The target is a cyclophilin-like fold protein from an uncultured Cohaesibacter species.

Target sequence: MANETRITLTVRDAVINAVLDDSSTSGDLLSRLPLTLDLQGYEFDFCGVMPVALAYDESEATVGWKDGDIAFGPGANWFTILYGGQEQSGSSGPLVKFGRITDPLSRLDQLPRSISVTINRAD

Starting nanobody binder, numbered sequentially along the chain: QVQLQESGGGLVQPGGSLRLSCAASGSFSTGPFYGWYRQAPGKQREPVAISPSGSSPQYAEPVKGRFTISRDNAQNKVYLQMNSLKPEDTAVYYCWLFNSGLHQSSWGQGTQVTVSS

Here is the predicted structure of the unmutated complex.
């Protein structure tokens, strides 16, 4: 059975639920929590550059995503929360998908375009 | 496709200055992010200066106050002004452009900066 870890993404008063898988990427992120990232919102995601790289298995850096994915892009320390565009994702650069949003994705559409997201374990 | 070419690296004394340039050419769409990364021997490539679209530039802590990123849209160039250089700034510096629609990075080939007495 896959072990998923529940996390929260807090933006001002909004608390958005998510889970991380049991990958080395997830474990690395969890070891850094609580973590606050400044993200910019675009058509399909909220994204930004992390100051340090997360660990990852090279075989898990693959093209494409599904709506709701939380992903890391190697090489540029790219962090992204993807809430749309999966049908158009077939020509993406490599992304390590290591988590997913468990709340309705429409909650992400309603956030301001510049956000400060605090990531923490859910109790 | 975007092609990126860095220039302006070289050997400089501690306390000196260099200005790196990055020329972008080819098929070009404005990404939401552009910037400079560096890779020192034995280390992973790390962000140095990142300019998100519509926001102030972000700098790595070791370079704050010493480095300044800028862009010349008319000439389609990105710059990194590096002042008060230290031996620990020695690295290959890479220009980076991000295509947000495709979640794809474009990288230059790198330019060597060496800070030594």
């Amino acid at each position: 059975m896959a072990n998923e870890t529940r996390i929260t993404l807090t933006v001002r008063d909004a608390v958005i639920n998510a889970v991380l898988d049991d990958s080395s990427t997830s474990g690395d992120l969890l070891s850094r929590l609580p973590l606050t990232l400044d993200l910019q919102g675009y058509e399909f995601d909220f994204c930004g550059v992390m100051p340090v790289a997360l660990a990852y298995d090279e075989s898990e850096a693959t093209v494409g995503w599904k709506d709701g994915d939380i992903a890391f892009g190697p090489g540029a320390n790219w962090f992204t929360i993807l809430y749309g565009g999966q049908e158009q994702s077939g020509s993406s650069g490599p992304l390590v998908k290591f988590g997913r949003i468990t709340d309705p994705l429409s909650r992400l559409d309603q956030l301001p375009r510049s956000i400060s997201v605090t990531i923490n374990r859910a109790d | 496709q975007v092609q990126l070419q860095e220039s302006g690296g070289g050997l400089v004394q501690p306390g000196g200055s260099l200005r790196l340039s990055c020329a972008a050419s080819g098929s070009f769409s404005t990404g939401p992010f552009y910037g400079w990364y560096r890779q020192a021997p034995g280390k992973q490539r790390e962000p140095v200066a990142i300019s998100p679209s519509g926001s102030s530039p972000q700098y790595a802590e070791p370079v704050k106050g010493r480095f300044t990123i800028s862009r010349d849209n008319a000439q389609n160039k990105v710059y990194l002004q590096m002042n008060s250089l230290k031996p620990e700034d020695t690295a290959v510096y890479y220009c980076w452009l991000f295509n947000s629609g495709l979640h794809q990075s474009s990288w230059g080939q790198g330019t060597q900066v060496t800070v030594s007495s």

All structures and binding effects here are computed, not measured.

Problem: What is the predicted net effect on binding when the starting design, our first baseline, receives I50D and F98W?

Solution: A large net loss. Binder I50 in CDR2 lies against target V49, and binder F98 in CDR3 against target W78, but the variant cannot be placed reliably. A charge beside valine or an oversized ring could be responsible, and this round cannot separate them.

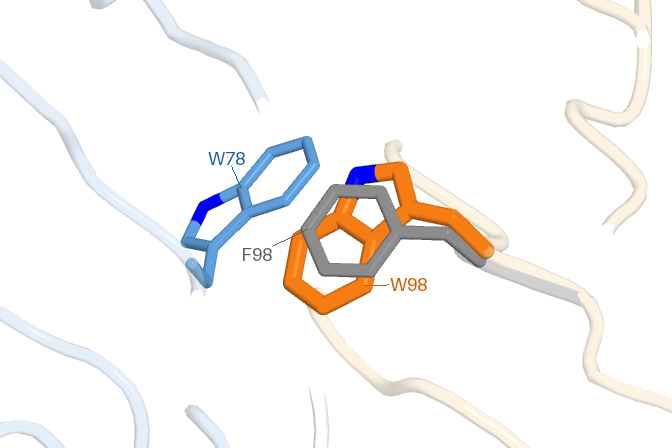
F98W is overlaid on the baseline pose near target W78, with the old side chain gray, the new one orange and the target blue. Throughout, dashed lines are the polar contacts of just the one model drawn; the text goes by what most predictions agree on, which may be fewer bonds.

Problem: What happens to predicted affinity when L102K is introduced into the binder?

Solution: It holds about steady, so the baseline stays. In CDR3, L102 only grazes target loop residues S91, S92 and G93. K102 forms a backbone-to-backbone hydrogen bond with G93, which makes no direct use of its charged side chain.

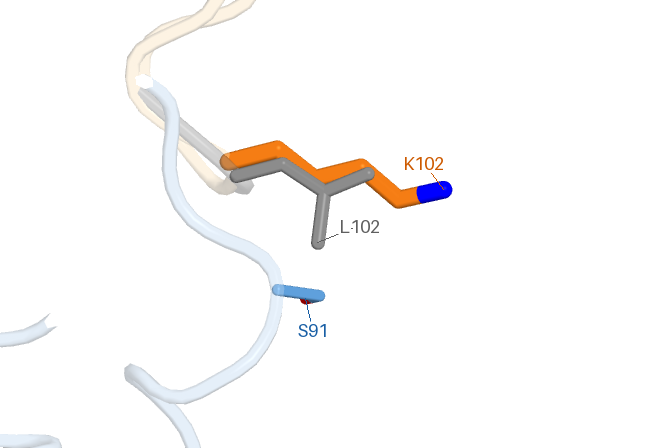
L102K is shown beside target S91.

Problem: Is the F33V variant predicted to bind worse than the baseline?

Solution: No, it is better, and F33V is carried forward. In CDR1, F33 contacts target Q40, Y42, C47 and W78, whereas valine keeps only Y42. Binder P32 also loses target Y42, and binder W96 loses target V49. These losses do not explain the gain, though the large ring may have been crowded.

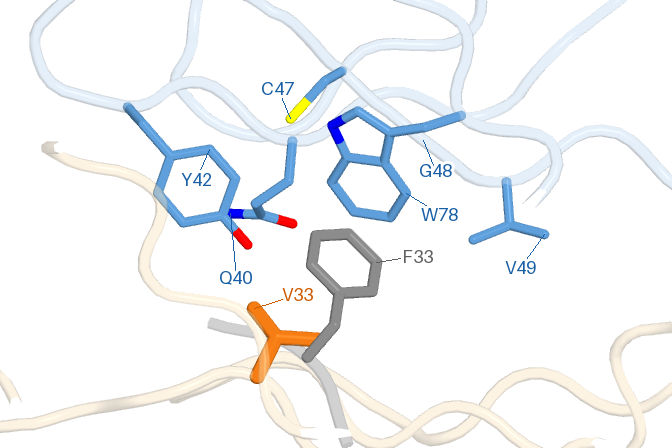
F33V is shown among target Q40, Y42, C47 and W78.

Problem: What is the computed net effect on binding of adding G101F and L102A to the baseline?

Solution: Essentially none, and neither edit is kept. In CDR3, G101 skims target F44, while phenylalanine rests against both E43 and F44. Alanine, like the leucine it replaces, hardly reaches target S91 and S92. The added contact brings no evident benefit in this pairing.

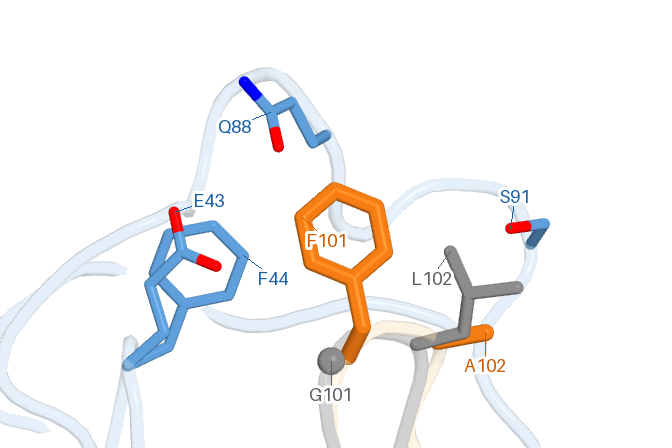
G101F and L102A are shown with target E43, F44, Q88 and S91.

Problem: How does modelled affinity respond to H103F?

Solution: It falls sharply, and histidine stays. In CDR3, H103 hydrogen-bonds to target D45 and T80, nestles against W65 and L95, and pairs its backbone with that of G93. The variant has no dependable bound arrangement. Phenylalanine supplies a ring without polar atoms, suggesting that this site needs side-chain hydrogen bonds.

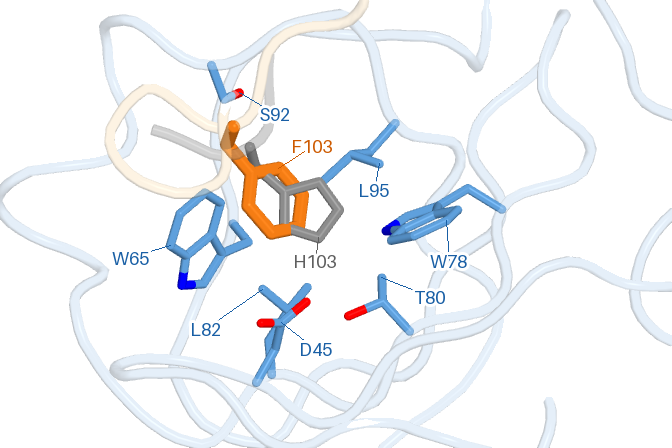
H103F is shown among target D45, W65, T80 and L95.

Problem: Is the P52Y variant expected to bind worse than the baseline?

Solution: No, it is far better and becomes the baseline. In CDR2, proline only brushes target Y42. Tyrosine lies against target Q40, G48 and W78 and hydrogen-bonds to the V49 backbone. Binder Q58 gains a hydrogen bond to that backbone too, while binder P47 and W96 gain contact with target P51 and V49, respectively. The larger side chain probably fills unused space and helps its neighbours settle.

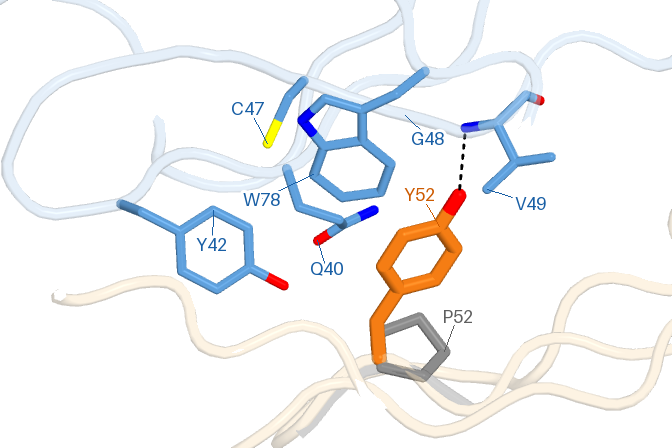
P52Y is shown with target Q40, G48, V49 and W78.

Problem: What net change in binding is predicted for I50L?

Solution: A large loss, so isoleucine remains. Both side chains contact target V49, but with leucine, binder Y52 loses target G48 and binder Q58 loses its bond to the V49 backbone. The two residues differ in branching, so shape seems to matter beyond hydrophobicity.

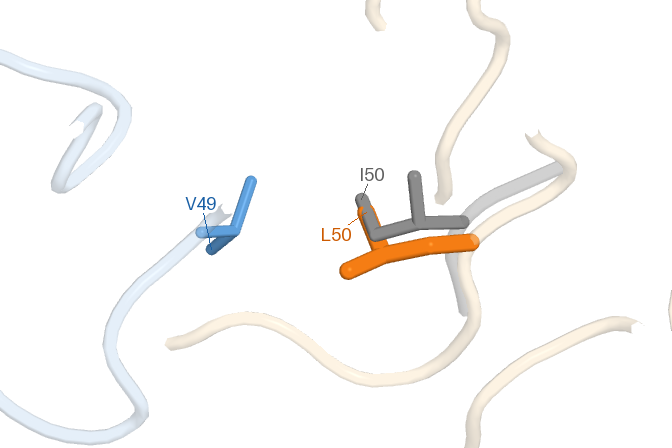
I50L is shown beside target V49.

Problem: What happens to computed affinity when the binder receives Q104H?

Solution: It stays about level, and the baseline is unchanged. Either CDR3 residue hydrogen-bonds to the backbone of target S91 and leans on S92. Nearby, the backbone bond with target G93 passes from binder H103 to L102, and H103 gains a hydrogen bond to target W78.

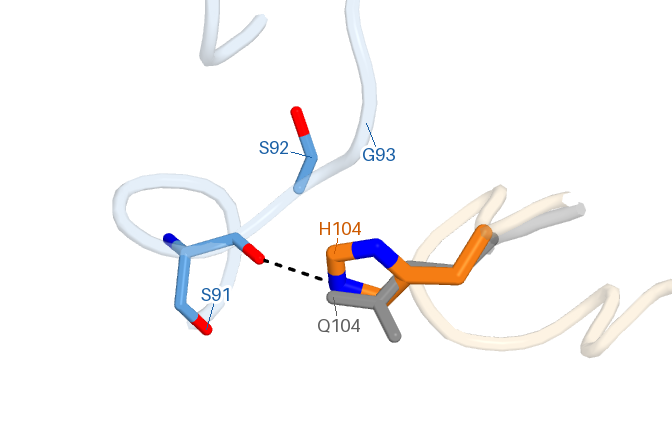
Q104H is shown with target S91, S92 and G93.

Problem: Does the Q104T variant have weaker predicted binding than the baseline?

Solution: No, it is roughly equivalent, and glutamine stays. Threonine keeps contact with target S92 but gives up the S91 backbone bond, while binder H103 gains a bond to target W78. The S91 bond therefore appears dispensable, or at least replaceable.

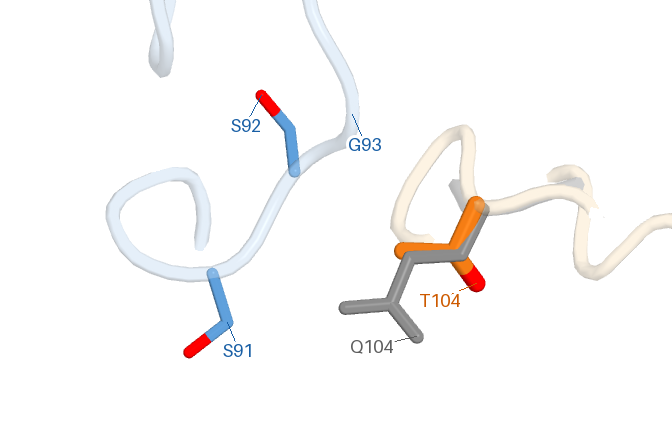
Q104T is shown with target S91, S92 and G93.

Problem: What is the modelled net effect of S105I on binding?

Solution: A net loss, and the edit is dropped. In CDR3, serine scarcely meets target A76, and isoleucine only skims A76 and W78. Binder F98 gains target C47, but binder P47, Y52 and W96 lose target P51, W78 and V49, respectively. The extra bulk may shift the surrounding interface.

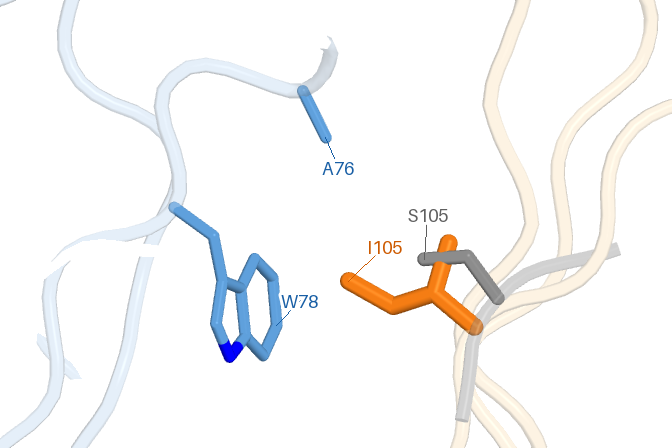
S105I is shown near target A76 and W78.

Problem: What happens to expected affinity when S55T and F98V are introduced together?

Solution: It drops steeply, and both are discarded. In CDR2, S55 hydrogen-bonds to target Q40, whereas threonine merely grazes Q40 and S114. Binder V98 still contacts target W78, and binder L102 gains a backbone bond with target G93. The missing Q40 bond, the missing aromatic ring or both could account for the drop.

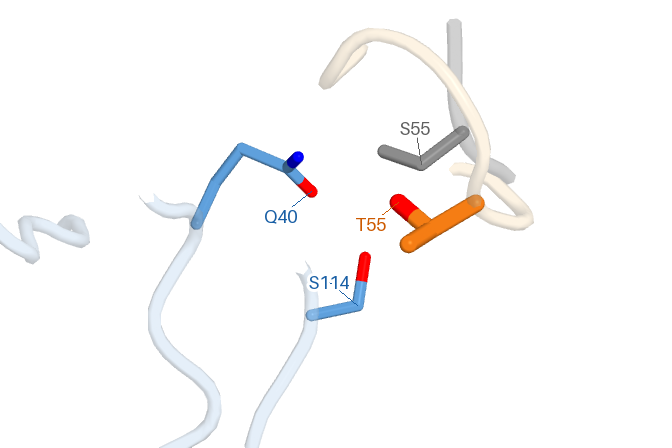
S55T is shown near target Q40 and S114.

Problem: Is the variant with S55H and L102F predicted to bind worse than the baseline?

Solution: Yes, it is worse, so the baseline stands. Histidine trades serine's bond to target Q40 for one to the L39 backbone, and contacts D38, L39, Q40 and S114. Binder Y52 loses target Q40, while binder F102 stays peripheral near target S91. Histidine may compete with Y52, though this round isolates neither edit.

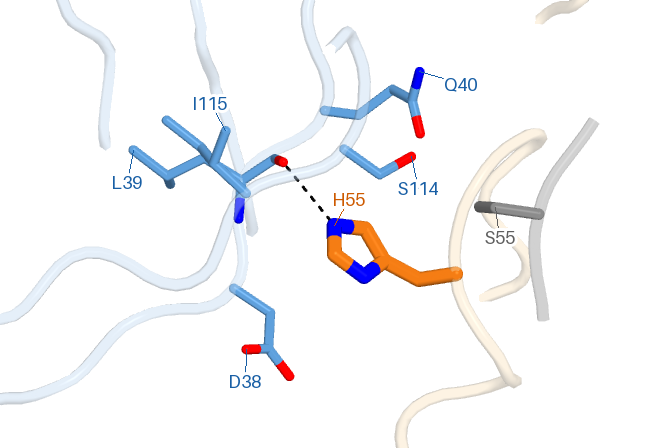
S55H is shown with target D38, L39, Q40 and S114.

Problem: What net effect on binding is computed for L102T?

Solution: No appreciable effect, and leucine stays. Leucine brushes target S91 and S92, and threonine touches these and G93 just as lightly. Together with the lysine result, this suggests that the side chain contributes little.

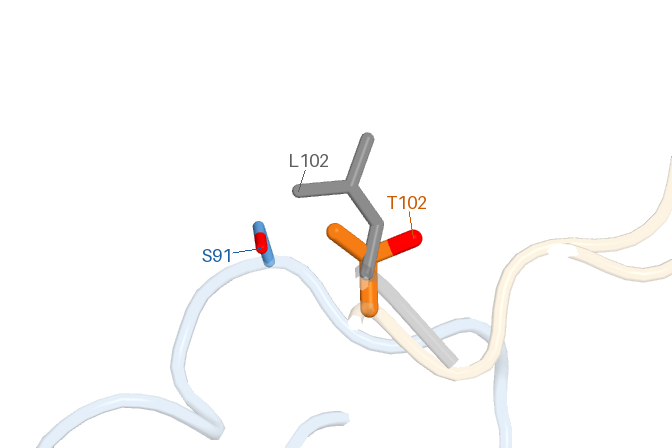
L102T is shown beside target S91.

Problem: What happens to predicted affinity when H103Y is introduced?

Solution: It rises, and H103Y joins the baseline. Tyrosine preserves histidine's bonds to target D45 and the G93 backbone, along with contacts to W65 and L82. It adds hydrogen bonds to target W78 and T80 and presses against W78, S92 and L95, although binder Y52 loses W78 and binder S100 loses target Y42. Given how phenylalanine fared, the hydroxyl probably lets a larger ring satisfy this partly polar site.

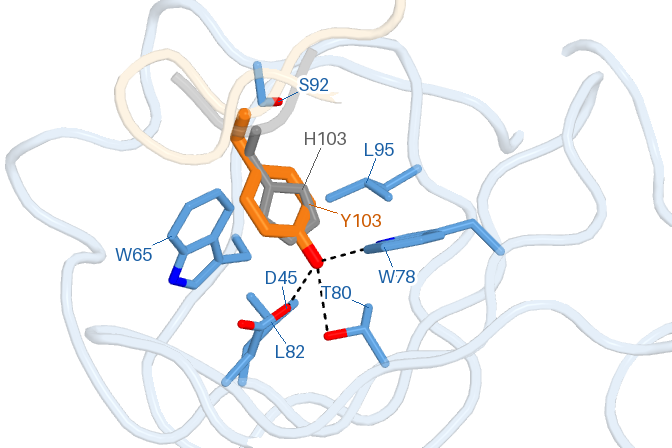
H103Y is shown among target D45, W65, W78, T80 and L82.

Problem: Is modelled binding worse than the baseline's with S56I and S100K?

Solution: No, it is better, and both are carried forward. Neither serine has a lasting target contact, nor does the new I56 in CDR2. In CDR3, K100 lies against target Y42 and forms a salt bridge with D45. That charge pairing is a plausible cause, but neither edit is tested alone.

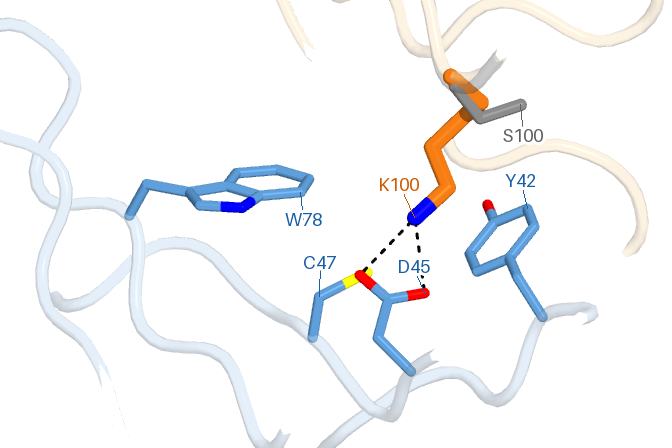
S100K is shown with target Y42, D45, C47 and W78.

Problem: What is the expected net effect on binding when the baseline receives F98P?

Solution: A large net loss, so phenylalanine stays. Binder F98 rests on target W78, whereas the variant yields no trustworthy placement. Proline removes the aromatic ring and restricts the backbone, either of which might unsettle CDR3.

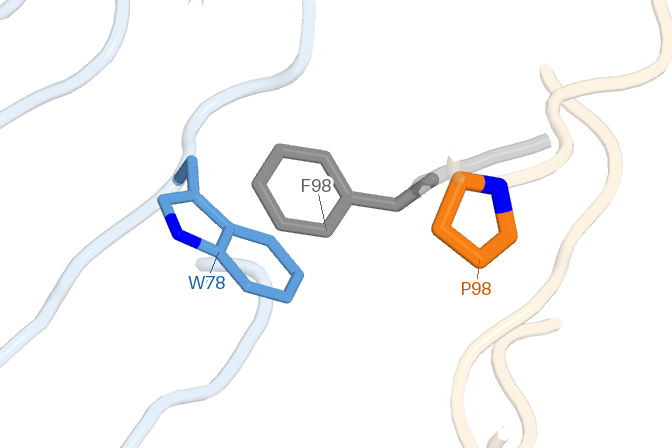
F98P is overlaid on the baseline pose near target W78.

The best design carries F33V, P52Y, S56I, S100K and H103Y, and is predicted to bind far better than the start, with a confidently modelled interface.

Final sequence: QVQLQESGGGLVQPGGSLRLSCAASGSFSTGPVYGWYRQAPGKQREPVAISYSGSIPQYAEPVKGRFTISRDNAQNKVYLQMNSLKPEDTAVYYCWLFNKGLYQSSWGQGTQVTVSS

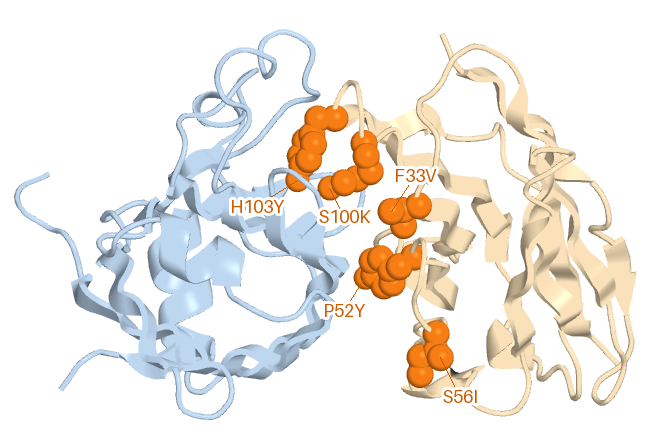
The whole final complex shows the target in pale blue, the binder in pale orange and the side chains changed from the start as orange spheres.

The predictions favor a binder whose aromatic side chains both fill space and make hydrogen bonds. Tyrosine at binder position 52 suits target Q40, G48 and V49, while tyrosine at 103 suits the mixed polar and hydrophobic site around target D45, W65, W78 and T80. Valine is preferred to phenylalanine at binder position 33. Lysine at 100, tested only alongside I56, offers a positive charge to target D45.

They also favor preserving the hydrophobic contacts of binder I50 with target V49 and binder F98 with target W78. Every variant altering either fares far worse, although only I50L and F98P are tested alone. Binder Y37, P47, Q58, W96 and W107 support the modelled interface, but their alternatives are unexplored.

For predicted binding, the things to avoid are a purely nonpolar ring at binder position 103, leucine's branching at 50, proline at 98 and isoleucine's bulk at 105. Serine is the safer choice at 55, on evidence from paired edits only. Positions 101, 102 and 104 tolerate some variety without improving, so added contact alone is a poor guide to what this target prefers.